Interviewer: The target is a phage tail assembly protein from Negativicutes, or possibly one domain of it: MIIKIKHPLRIQDKEVTELTIDFDKLTGNDFIMAEQEVRAMGDTTPTVFLSMKFQAALAARCLGVPVDDILALPGNDFRSLIVPMTNFLLN

The starting design is a 64-residue minibinder: SDYAVDLNDPRQARRFLRKARRFYRRQARRIRRRYGGDEAERLIRQLARDLIALIGFPFAFAGQ

Where do they meet?

Designer: The binder's two helices and end loops cover a mostly helical site. The target offers nonpolar side chains such as Leu50, Val83 and Leu90, alongside polar Arg79, Thr86, Asn87 and Asn91. All structures here are predicted, and the binding verdicts are computed from them, not measured.

Interviewer: The binder's Leu51 rests against the target's Leu50. Would changing leucine 51 to glutamine be a step backward?

Designer: Yes, predicted binding worsens, and no reliable pose emerges. A polar amide probably makes a poor partner for that leucine. The starting design remains the template, the best so far, on which each mutant is built.

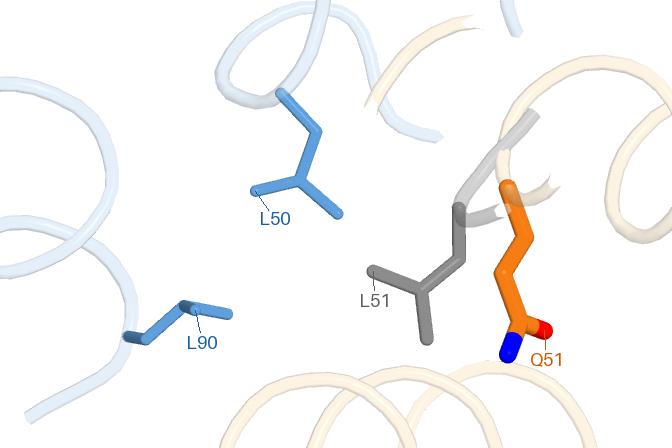
Leucine 51 to glutamine near target Leu50 and Leu90, with the old side chain gray, the new one orange and target residues blue. Only one of the repeated predictions is pictured each time, with dashes for its possible hydrogen bonds; the text counts only contacts that most of the models share.

Interviewer: Binder Leu47 touches the target's Thr47. Would you keep leucine 47 to serine or drop it?

Designer: Drop it; modelled binding suffers. The binder can't be placed with confidence, perhaps because serine is too small and polar to replace leucine's packing.

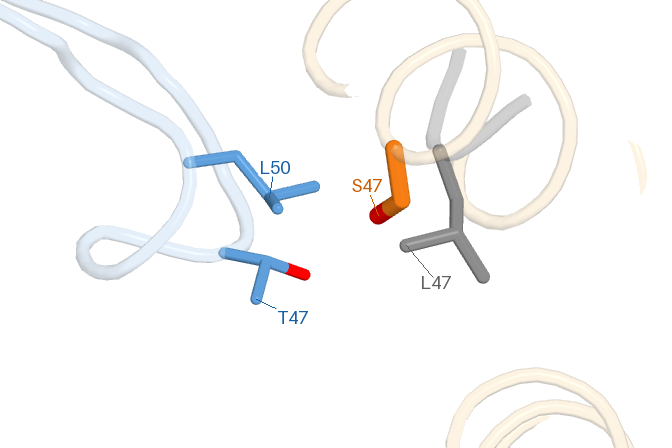
Leucine 47 to serine, overlaid on the template's pose, near target Thr47 and Leu50.

Interviewer: Take alanine 20 to serine, leucine 54 to phenylalanine and alanine 62 to leucine together. The alanines graze target Leu90 and Arg79 respectively, while Leu54 meets target Leu50 and Thr86. Is binding tightened or loosened?

Designer: Seemingly neither, in the prediction, so the template stays. Phe54 adds target Gln55 and Leu90 to the old contacts, while the other two still only graze their neighbours. The changes could be neutral or could offset one another.

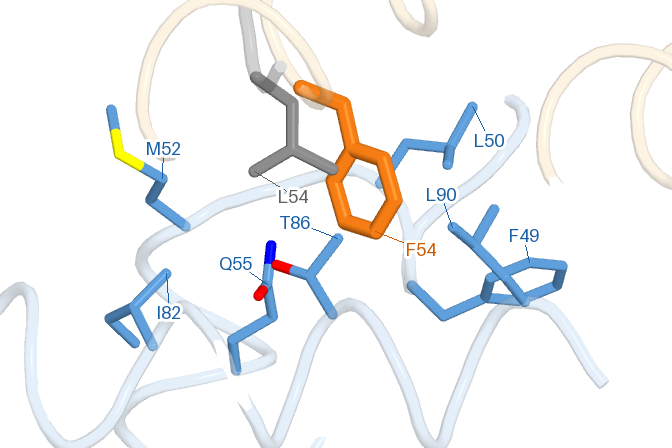
Leucine 54 to phenylalanine among target residues including Leu50, Gln55, Thr86 and Leu90.

Interviewer: At that same spot against target Leu50 and Thr86, would leucine 54 to aspartate be a step backward?

Designer: No, a predicted step forward, and it becomes the template. Asp54 keeps both contacts and hydrogen bonds to target Gln55 and Thr86, which may repay the cost of bringing a charge into the interface. Elsewhere, binder Lys19 gains packing against target Asn91, while Ser1 and Tyr3 lose contacts with target Asp24.

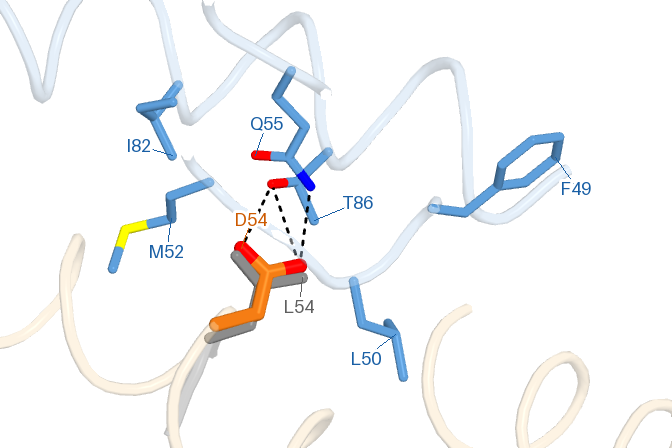
Leucine 54 to aspartate, with target Leu50, Gln55 and Thr86 among its neighbours.

Interviewer: Binder Tyr3 lies against target Phe23, Pro84, Asn87 and Phe88, with a backbone hydrogen bond to that asparagine. Would you keep tyrosine 3 to arginine?

Designer: Drop it; computed binding weakens. Arg3 merely brushes target Met1, and binder Ser1, Lys19 and Asp54 lose contacts too. That largely nonpolar patch probably suits a ring better than a flexible, charged chain.

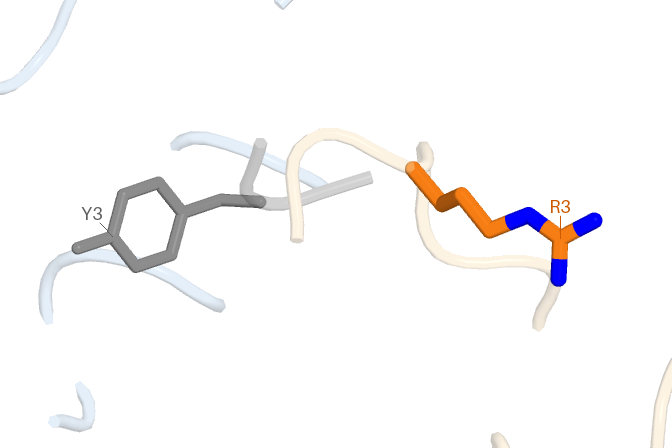
Tyrosine 3 to arginine, with the template overlaid on the mutant's pose.

Interviewer: Back to the binder's Leu51, on target Leu50. With leucine 51 to phenylalanine, is binding tightened or loosened?

Designer: Loosened, by the look of the model. Phe51 finds no lasting partner, and despite some new contacts elsewhere, binder Lys19 loses its bond to the backbone of target Asn87. Since glutamine also does worse, leucine's shape seems to matter as well as its nonpolar character.

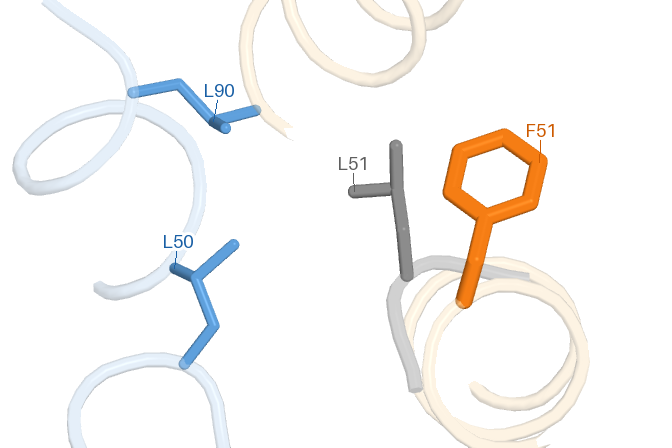
Leucine 51 to phenylalanine beside target Leu50 and Leu90.

Interviewer: Binder Pro58 touches target Val83, and its backbone hydrogen bonds to target Arg79. Would proline 58 to glutamine be a setback?

Designer: Yes, predicted binding worsens. Gln58 keeps those contacts and adds a hydrogen bond to target Thr86. However, binder Asp50 and Asp54 come off target Leu50, while packing appears at target Thr45 and Pro46. Accommodating the long side chain may shift the helix.

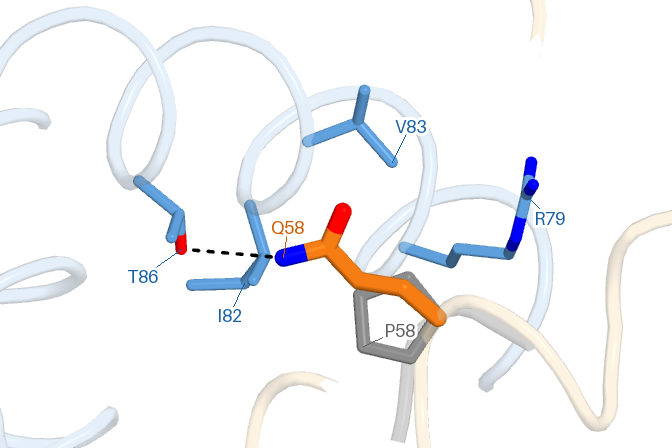
Proline 58 to glutamine near target Arg79, Ile82, Val83 and Thr86.

Interviewer: Binder Phe16 nestles against target Thr86, Asn87 and Leu90. Keep or drop phenylalanine 16 to tyrosine?

Designer: Drop it; expected binding suffers badly, with no dependable pose. Tyrosine adds only a hydroxyl, so there may be no room or hydrogen-bond partner at the ring's tip.

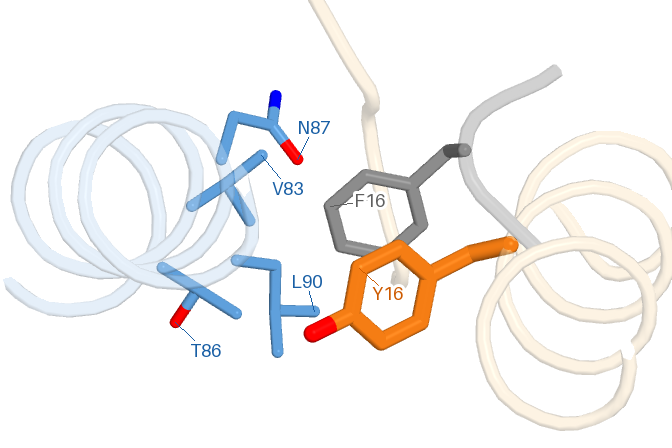
Phenylalanine 16 to tyrosine beside target Val83, Thr86, Asn87 and Leu90.

Interviewer: Now alanine 20 to phenylalanine, aspartate 50 to phenylalanine and aspartate 54 to tyrosine. Ala20 skims target Leu90, Asp50 meets target Thr45 and Leu50, and Asp54 touches target Leu50 while bonding to Gln55 and Thr86. Tightened or loosened?

Designer: Greatly loosened in the prediction, which gives no trustworthy placement. Three large rings may overcrowd the interface, but no single change can be blamed.

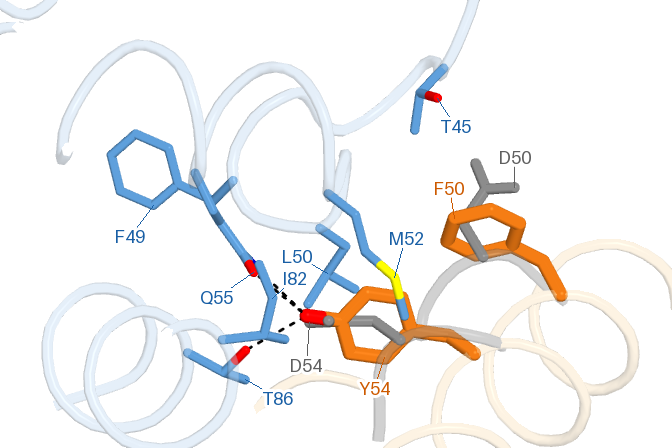
Aspartate 54 to tyrosine and aspartate 50 to phenylalanine near target Thr45, Leu50, Gln55 and Thr86.

Interviewer: Binder Arg26 hydrogen bonds to the backbone of target Leu90 and Asn91. Would arginine 26 to glutamate be a step backward?

Designer: Yes, modelled binding is far worse and the pose uncertain. Glutamate cannot donate hydrogen bonds to backbone oxygens, and its negative charge is probably unwelcome among them.

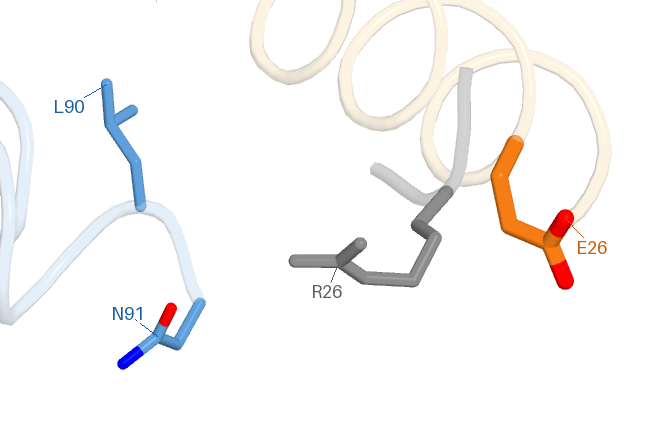
Arginine 26 to glutamate, overlaid on the template's pose, by target Leu90 and Asn91.

Interviewer: Binder Ile55 has only a glancing contact with target Thr86. Would you keep isoleucine 55 to asparagine?

Designer: Drop it; predicted binding falls sharply, and no convincing pose remains. So light a contact doesn't explain that. Isoleucine may support the binder's own fold, whereas asparagine is polar and less suited to helices.

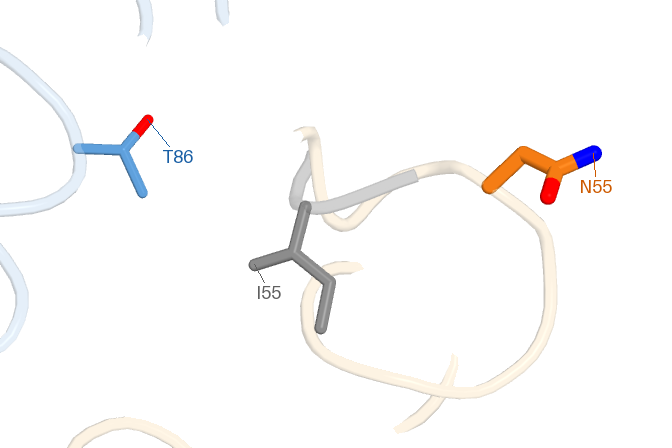
Isoleucine 55 to asparagine, overlaid on the template's pose, near target Thr86.

Interviewer: Binder Ala62 just brushes target Arg79. With alanine 62 to leucine alone, is binding tightened or loosened?

Designer: Tightened, going by the prediction, so it joins Asp54 in the template. Leu62 still hardly reaches that arginine, and Asp54 loses its packing against target Thr86 while keeping the hydrogen bond. The contacts don't account for the gain.

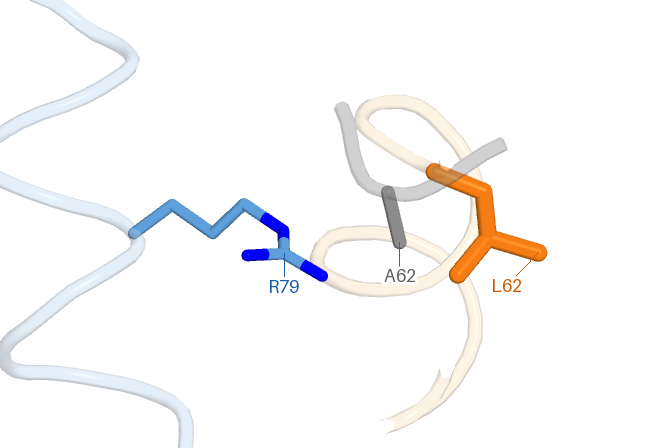
Alanine 62 to leucine beside target Arg79.

Interviewer: Binder Ala60, in the same loop, has no consistent contact with the target. Would alanine 60 to methionine set the binder back?

Designer: Yes, computed binding worsens. Met60 finds no regular partner either, so the contacts leave this unexplained.

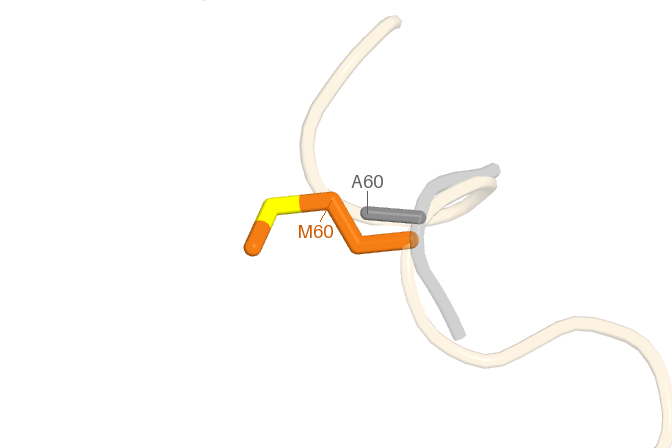
Alanine 60 to methionine, with no target residue near enough to draw.

Interviewer: Binder Phe23 sits against target Thr47, Phe49, Leu50 and Leu90. Keep or drop phenylalanine 23 to tyrosine?

Designer: Drop it; binding is expected to suffer. Tyr23 holds on to the target's leucines but loses Thr47 and Phe49. The hydroxyl probably fits this mostly nonpolar patch poorly and displaces the ring.

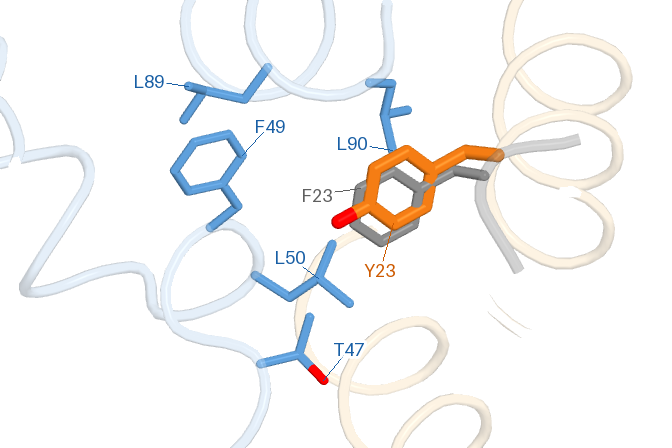
Phenylalanine 23 to tyrosine among target Thr47, Phe49, Leu50, Leu89 and Leu90.

Interviewer: Consider tyrosine 24 to phenylalanine, aspartate 54 to leucine and proline 58 to asparagine. Binder Tyr24 has no stable target contact. Asp54 touches target Leu50 and bonds to Gln55 and Thr86, while Pro58 engages target Arg79 and Val83. Tightened or loosened?

Designer: Greatly tightened, by the look of the model, and this mutant becomes the template. Leu54 lies against target Leu50, Met52 and Thr86. Asn58 keeps proline's contacts and both touches and hydrogen bonds to target Thr86. The backbone of binder Ala60 gains a bond to target Arg79, while binder Phe24 stays unengaged and a few contacts elsewhere go.

Leucine ranks below aspartate when Pro58 is present, so context seems to matter. Perhaps asparagine, shorter than glutamine, satisfies target Thr86 without disturbing the helix, freeing position 54 for nonpolar packing. No change can take the credit alone.

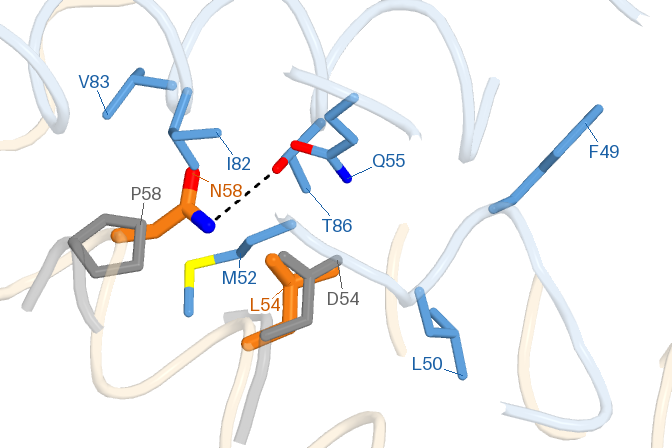
Aspartate 54 to leucine and proline 58 to asparagine near target Leu50, Met52, Gln55, Val83 and Thr86.

Interviewer: With binder Leu54 on target Leu50, Met52 and Thr86, would leucine 54 to methionine be a step backward?

Designer: Yes, a large one in predicted binding. Met54 touches the same residues, and binder Tyr3 and Phe16 even regain contacts, so the contacts don't explain it. Methionine's longer, more flexible chain may be costlier to hold in place.

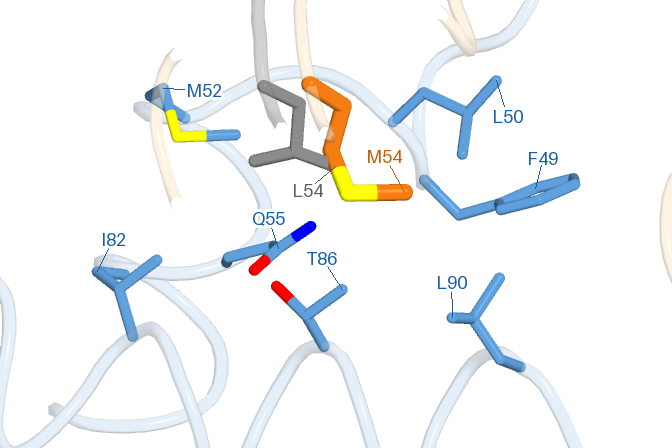
Leucine 54 to methionine among target residues including Leu50, Met52 and Thr86.

Interviewer: Which design comes out best overall?

Designer: The one carrying tyrosine 24 to phenylalanine, proline 58 to asparagine and alanine 62 to leucine, with its original Leu54 restored. It has a confidently modelled interface and is predicted to bind far better than the start.

Its sequence is: SDYAVDLNDPRQARRFLRKARRFFRRQARRIRRRYGGDEAERLIRQLARDLIALIGFNFAFLGQ

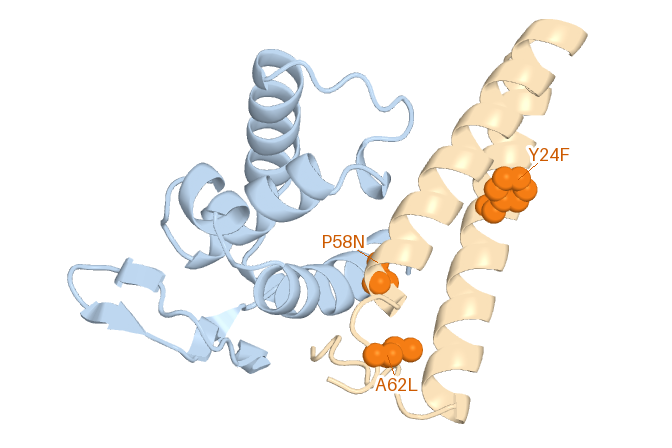
The whole final complex, with the target pale blue, the binder pale orange and side chains that differ from the start as orange spheres.

Interviewer: So what does this target want from a binder?

Designer: The predictions favor aromatic packing from binder Tyr3 by target Phe23 and Phe88, binder Phe16 on target Thr86 and Asn87, and binder Phe23 on target Phe49, Leu50 and Leu90. They also favor a positive hydrogen-bond donor, Arg26, facing the backbone of target Leu90 and Asn91.

Along the binder's second helix, they prefer leucines at 47 and 51 and isoleucine at 55. Both improving mutants in that helix add a hydrogen bond to target Thr86, from Asp54 or, in the best design, from Asn58 alongside Leu54. Leu62 helps for unclear reasons. Binder Lys19, Phe57 and Phe61 also line the interface, though no mutant tests them.

The predictions argue against hydroxyls on rings 16 and 23, arginine at 3, charge reversal at 26, and polar replacements at 47, 51 or 55. They also disfavor phenylalanine at 51, glutamine at 58, methionine at 54 or 60, and large rings at 20, 50 and 54 together. Added contacts alone do not ensure better predicted binding; side-chain length and shape appear to matter too.